# Shaping a minibinder for steroid delta-isomerase

The starting design is a 68-residue minibinder with three helices, and the model cannot place it on its target with any confidence. That target is steroid delta-isomerase from Pseudomonadota. Every structure and binding outcome here comes from calculation, not experiment.

Target sequence: MTRAAAERLAEFYATLTPQSLASLADFYAPDARFVDPFNDVTGLDAIAHIFRHMFATVEAPRFEVTSCLAGEREAMLAWTFRFGAGRACREIRGVTQLRFDAGGRVIEHIDHWDPARQLYEHIPLIGCILRTLRHRLAAP

Starting binder: GPLSKEEKKKLIDELYKKAVKKLKKNGFKFDSKEEEKEFEKEFKKAAAAMPNPEQFFGHFLLFLSFFN

Computed backbone of the complex, before any changes:
Amino acid sequence: MTRAAAERLAEFYATLTPQSLASLADFYAPDARFVDPFNDVTGLDAIAHIFRHMFATVEAPRFEVTSCLAGEREAMLAWTFRFGAGRACREIRGVTQLRFDAGGRVIEHIDHWDPARQLYEHIPLIGCILRTLRHRLAAP
Amino acid sequence: GPLSKEEKKKLIDELYKKAVKKLKKNGFKFDSKEEEKEFEKEFKKAAAAMPNPEQFFGHFLLFLSFFN
Repeated sequence: MTRAAAERLAEFYATLTPQSLASLADFYAPDARFVDPFNDVTGLDAIAHIFRHMFATVEAPRFEVTSCLAGEREAMLAWTFRFGAGRACREIRGVTQLRFDAGGRVIEHIDHWDPARQLYEHIPLIGCILRTLRHRLAAP
Repeated sequence: GPLSKEEKKKLIDELYKKAVKKLKKNGFKFDSKEEEKEFEKEFKKAAAAMPNPEQFFGHFLLFLSFFN
């Protein structure tokens, strides 16, 4: 039951497009909590905003889920996130920690990945970018 | 094949223009002309340090996507 829900979510991520975000409610509870290294939000509208903003900003974003481990009402998805077209393609790797309600919808989603190693090392002048954007940043 | 020095500079100039457009679409305004000039200098320096400036730009866009 939880394994099937986690596998459906993995497939949803592997085939994610701007159009498929219309199906977000099929996978997430209305009050689901969504956490990543930069965000901690609650609710479908906020989660949808994160993904829509990703598609609007990042070039050719795509996920590959590489493993799935499922327990009672929780799962872990290991993934590779790729961005950039062709020769410009780069990637980050991470794990999504999930908790599910009785109906198999996500109530908690926590992305674990290392921004220092996988993002900041590839933006050598991050301090300048942070100074420019500082009034909008909680912390890098 | 590899970009010539002139082709790389032209690409970086284009990527910088795209970066400013993306910043403005996200509601960002520079505090001063001095800040804007410093940002341009540092952006182009970072892009030039990469073998493929488009990969730097991809990382910049990913970083920007985390801030509304």

Each round mutates the baseline, the best design so far. Mutations are always in the binder, and target residues are identified as such.

## The third helix and nearby loops

Round 1. Gln55 and Leu62, both in helix 3, have no reliable contacts to consult. What do Gln55Glu and Leu62Ala do together?

Prediction: The variant is less likely to bind, by the model, and remains unplaced. Lost hydrophobic bulk or added charge could be responsible.

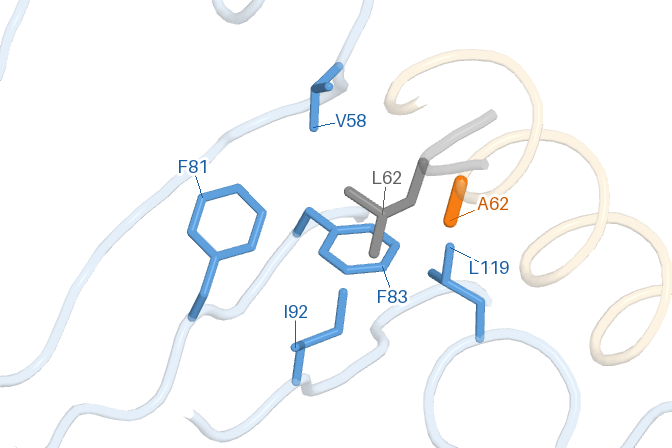
Leu62Ala near target Val58, Phe81, Phe83, Ile92 and Leu119, with the old side chain gray, the new one orange and target residues blue. Here and below, any dashes link polar atoms that lie close in one sampled model; some don't hold up in repeat predictions, and the text doesn't count them.

Round 2. Leu61 in helix 3 and Phe67 in the tail also lack known partners. How does Leu61Pro with Phe67His fare?

Prediction: The modelled interface deteriorates, and no dependable pose emerges. Proline may disrupt the helix, though its effect cannot be separated from histidine's.

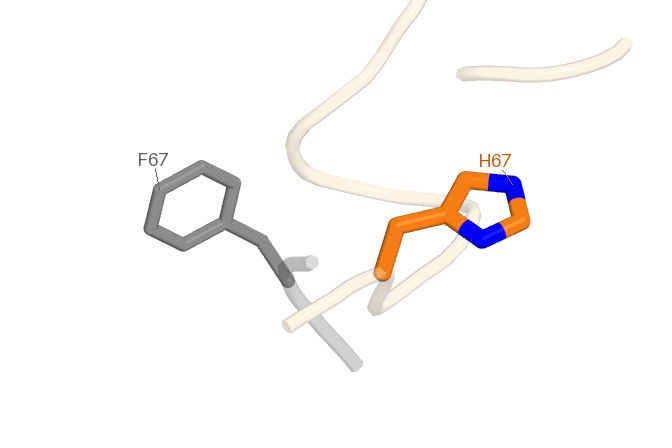
Phe67His, with the old binder overlaid on the new pose and no target residue close enough to draw.

Round 3. What follows when Phe63Asp puts a charge in helix 3, at a position with no established contacts?

Prediction: Predicted affinity decreases, with placement still uncertain. Aspartate is costly to bury and probably a poor substitute for a large nonpolar ring.

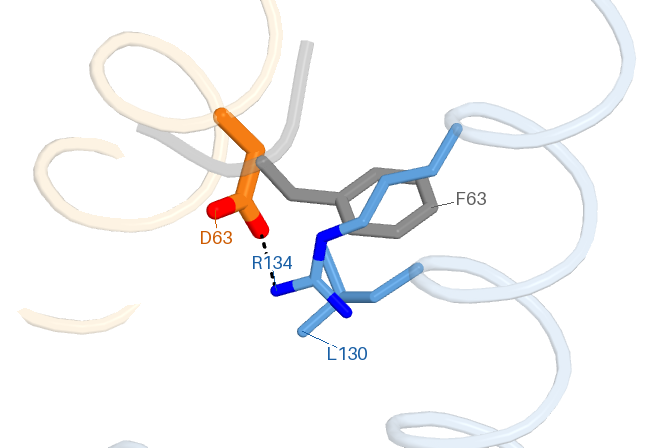
Phe63Asp near target Leu130 and Arg134, with the old binder overlaid on the new pose.

Round 4. Phe66 ends helix 3, its partners unresolved. What is the effect of Phe66Leu, which keeps the position hydrophobic?

Prediction: Binding becomes less likely, by the model. There is no trustworthy pose, but the ring's size or flatness may matter.

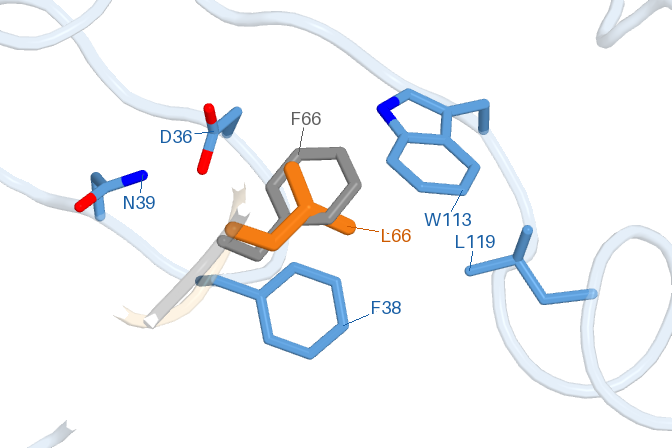
Phe66Leu near target Asp36, Phe38, Asn39, Trp113 and Leu119.

Round 5. Phe60 is another helix 3 aromatic without assigned contacts. How does the polar replacement Phe60Gln compare?

Prediction: The modelled interface deteriorates and the binder stays unsettled, perhaps because the helix loses useful nonpolar surface.

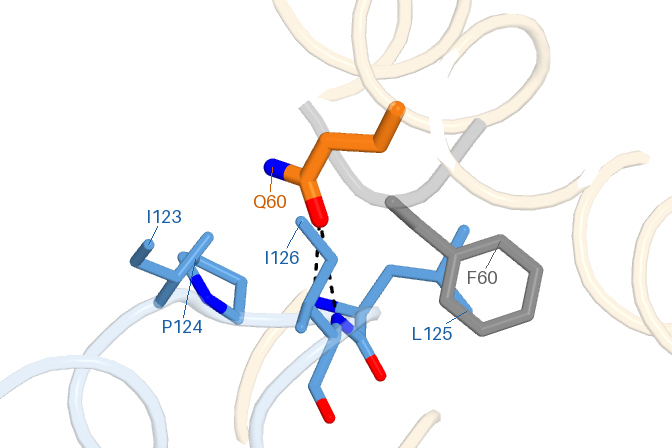
Phe60Gln near target Ile123, Pro124, Leu125 and Ile126, with the old binder overlaid on the new pose.

Round 6. Leu62 still has no defined partners. What happens when Leu62Phe enlarges it?

Prediction: Predicted affinity is essentially unchanged, so the mutation is not kept. A pose does emerge, with Phe62 against target Val58, Phe81, Phe83, Ile92, Trp113 and Leu119. This hydrophobic pocket seems to accept a ring without rewarding it.

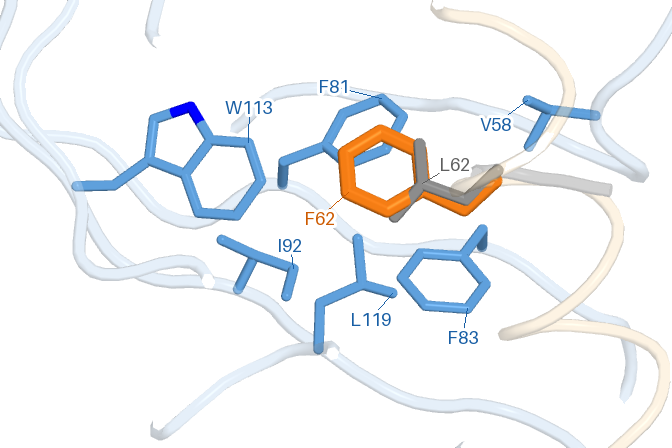
Leu62Phe among target Val58, Phe81, Phe83, Ile92, Trp113 and Leu119.

Round 7. Neither Phe30, in the loop after helix 1, nor Leu62 has firm contacts in the baseline. What comes of Phe30Trp with Leu62Gln?

Prediction: This pair is less likely to bind, by the model, and its position is indeterminate. Glutamine may suit that hydrophobic pocket poorly, but tryptophan could also contribute.

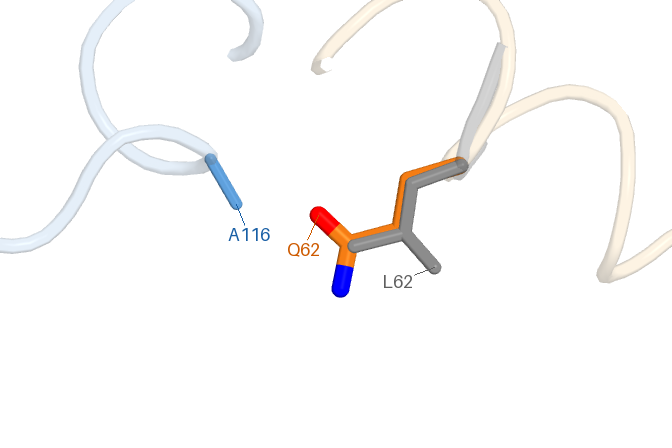
Leu62Gln near target Ala116, with the old binder overlaid on the new pose.

## The second helix

Round 8. Phe39 lies in helix 2, with no reliable target contact. How does the flexible side chain of Phe39Met perform?

Prediction: Predicted affinity decreases, and the pose stays unresolved. Methionine may not reproduce the ring's packing.

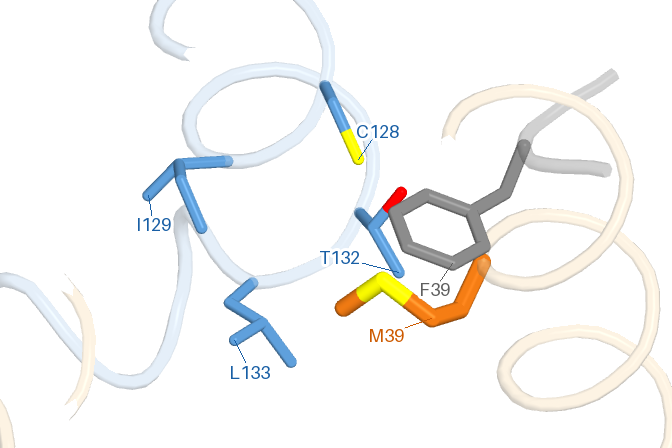
Phe39Met near target Cys128, Ile129, Thr132 and Leu133.

Round 9. What about the smaller, branched Phe39Val at the same position?

Prediction: The modelled interface deteriorates, again without a clear pose. Both replacements are nonpolar, suggesting that position 39 needs aromatic bulk as well as hydrophobicity.

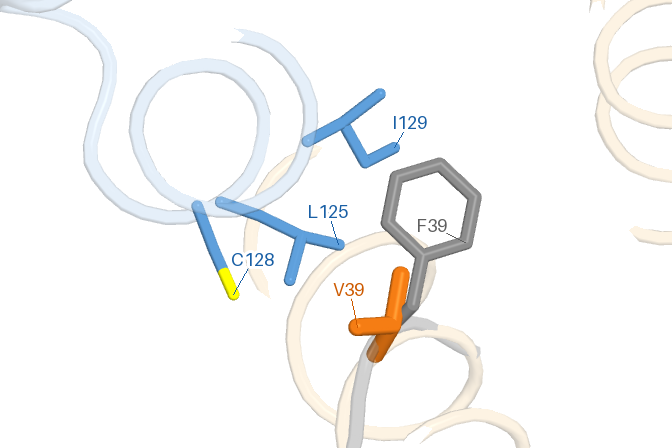
Phe39Val near target Leu125, Cys128 and Ile129, with the old binder overlaid on the new pose.

## The ends of helix 3 and the region around position 28

Round 10. Ser65, late in helix 3, has no known partner. What does Ser65Asn change?

Prediction: Predicted affinity decreases. Asparagine may crowd the site or weaken the helix, but there are no dependable contacts to tell us.

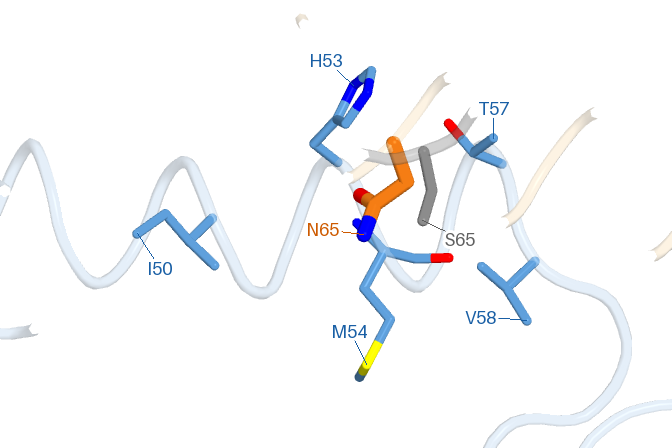
Ser65Asn near target Ile50, His53, Met54, Thr57 and Val58.

Round 11. Phe28, in the loop after helix 1, likewise has no settled contacts. What results when Phe28Tyr adds a hydroxyl?

Prediction: The modelled interface improves, and this becomes the baseline. The binder now has a defined pose, with Tyr28 resting on target Arg136 and Leu137. A ring with a polar tip plausibly suits this partly polar loop.

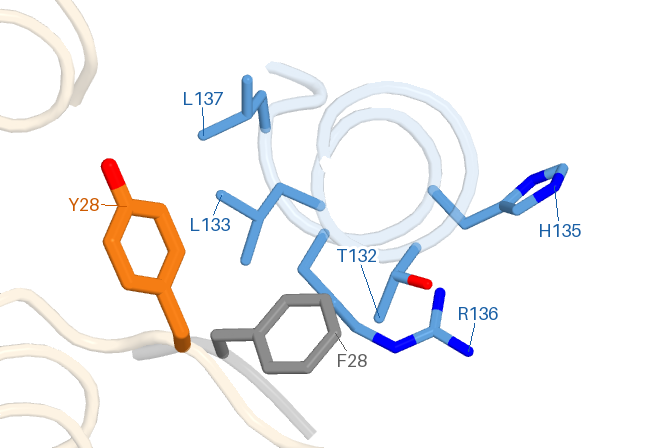
Phe28Tyr near target Thr132, Leu133, His135, Arg136 and Leu137.

Round 12. Gln55 now hydrogen-bonds to the backbone of target Arg87 and lies against target Ala88 and Arg90. Phe66 meets target Phe38 and Trp113. How does Gln55Glu with Phe66Leu fare?

Prediction: The variant is far less likely to bind, by the model, and loses its defined pose. Since Phe66Leu alone was unfavorable, lost aromatic packing is a reasonable suspect, though Gln55Glu may share the blame.

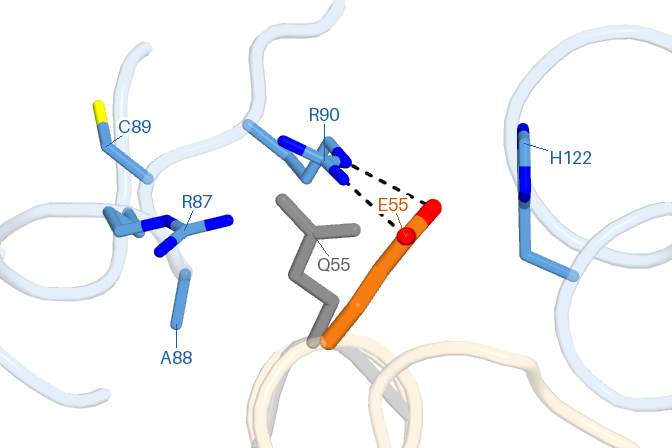
Gln55Glu near target Arg87, Ala88, Cys89, Arg90 and His122.

Round 13. Asn52, in the loop before helix 3, grazes target Arg87, while Phe67 rests on target Phe38 and Leu137. What do Asn52Asp and Phe67Gln produce?

Prediction: Predicted affinity increases, and both mutations join the baseline. Asp52 has no lasting target contact, and Gln67 keeps only target Leu137. Elsewhere, Asn26 gains a hydrogen bond to target Thr57, and Tyr28 bonds to the backbone of target Arg134 and His135. Packing is lost between Leu23 and target Leu133, Tyr28 and target Arg136, and Phe39 and target Thr132. The benefit may come from this reseating, and neither mutation can be credited alone.

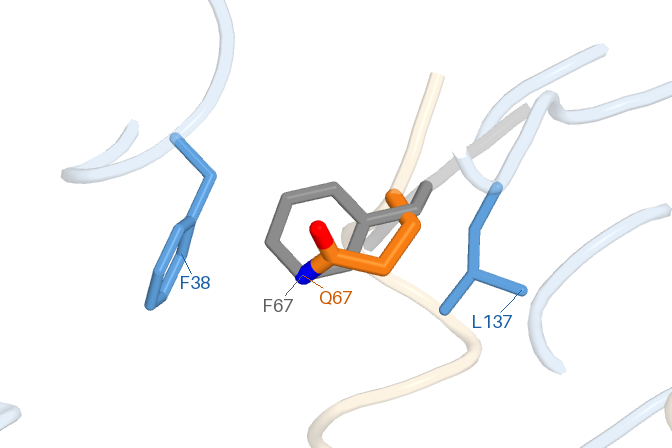
Phe67Gln near target Phe38 and Leu137.

Round 14. Glu54, at the start of helix 3, only brushes target Ala88. What is the effect of the nonpolar Glu54Ile?

Prediction: The modelled interface deteriorates sharply. Ile54 packs against target Ala88 and Ala46 reaches target Pro124, but Lys22 loses its hydrogen bond to the backbone of target Thr57, and Phe60 leaves target Ile126. The local gain apparently comes with a costly shift of the binder.

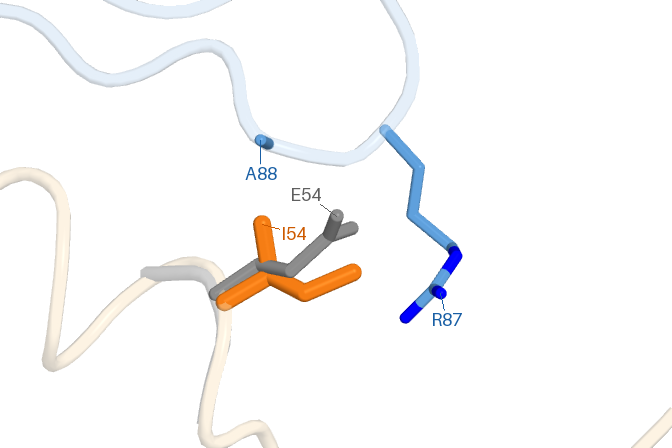
Glu54Ile near target Arg87 and Ala88.

Round 15. Leu23 in helix 1 makes only glancing contact with target Leu137. What happens with Leu23Lys?

Prediction: Predicted affinity decreases steeply, and the binder can no longer be placed reliably. So light a contact does not explain this; leucine may instead support the binder's own fold.

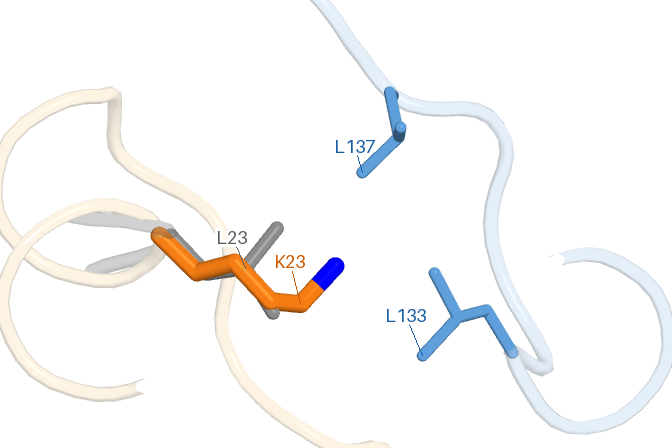
Leu23Lys near target Leu133 and Leu137, with the variant overlaid on the earlier pose.

## The face around target Phe83 and Arg90

Round 16. His59 in helix 3 sits against target Phe83, Arg90, Leu119, His122 and Ile123. How does His59Phe compare?

Prediction: The design is more likely to bind, by the model, and becomes the baseline. Phe59 retains those partners except target Ile123. The backbone of Glu54 gains a hydrogen bond to target Arg90, and Gln55 bonds to the backbone of target Cys89, while Leu62 leaves target Phe81. A nonpolar ring probably suits this largely hydrophobic site better than histidine.

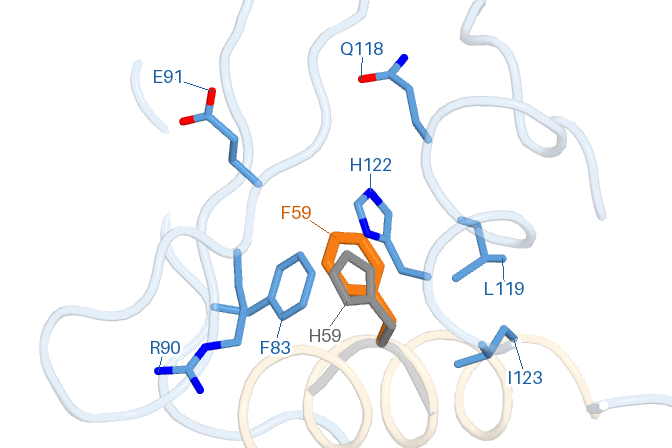
His59Phe near target Phe83, Arg90, Leu119, His122 and Ile123.

Round 17. Gln55 holds that bond to target Cys89, and Gly58, also in helix 3, just reaches target Phe83 and Arg90. What follows from Gln55Glu with Gly58Gln?

Prediction: The modelled interface improves, and both mutations are kept. Glu55 lies against target Arg90 and hydrogen-bonds to target His122. Gln58 bonds to target Glu59 and packs against target Phe83 and Ala88. Asp52 forms a salt bridge with target Arg90, which loses its bond to the Glu54 backbone. Glu54 settles on target Ala88, near the like charge of target Glu59.

The added pairing and packing seem to outweigh that repulsion. Gln55Glu also appeared in two unfavorable pairs but never alone, so its own contribution is unknown.

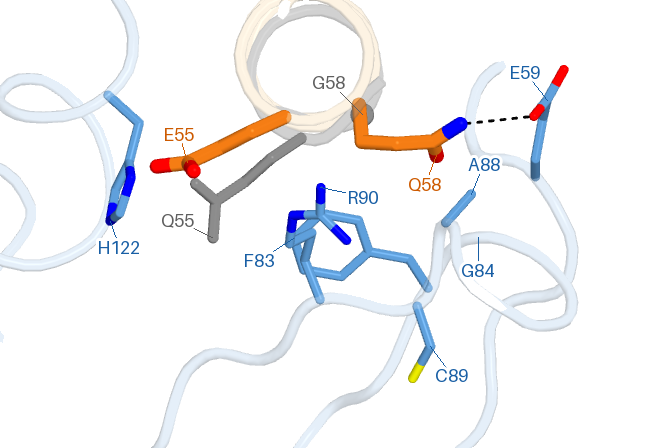
Gly58Gln and Gln55Glu near target Glu59, Phe83, Ala88, Arg90 and His122.

## What the target wants

The best design is the round 17 variant, carrying Phe28Tyr, Asn52Asp, Gln55Glu, Gly58Gln, His59Phe and Phe67Gln. It has a confidently modelled interface and is predicted to be far more likely to bind than the start.

Final binder: GPLSKEEKKKLIDELYKKAVKKLKKNGYKFDSKEEEKEFEKEFKKAAAAMPDPEEFFQFFLLFLSFQN

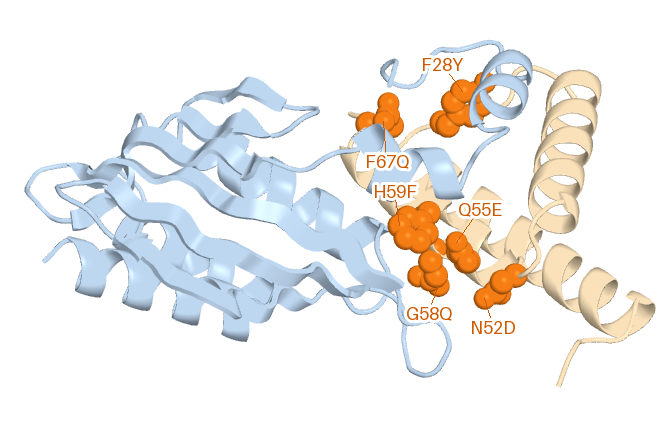
The final complex, with the target pale blue, the binder pale orange and side chains that differ from the start as orange spheres.

The predictions favor a hydrophobic face on helix 3. Phe59 and Leu62 cover target Phe83 and Leu119, with phenylalanine also tolerated at 62. Phe60 and Phe63 meet target Ile126, and Phe66 meets target Phe38 and Trp113. From helix 2, Phe39 supplies a ring against target Ile129 and Leu133.

Around this core, the model favors polar partners. Tyr28 bonds to the backbone of target Arg134 and His135, while Lys22 and Asn26 hold target Thr57. Acidic residues at 52 and 55 flank target Arg90, and Gln58 reaches target Glu59, although these mutations were tested only in pairs.

The predictions argue against polar replacements at 60 and 63, nonaromatic ones at 39 and 66, asparagine at 65 and probably proline within helix 3. They strongly disfavor lysine at 23 and isoleucine at 54, positions where the original side chains made only faint contact with the target.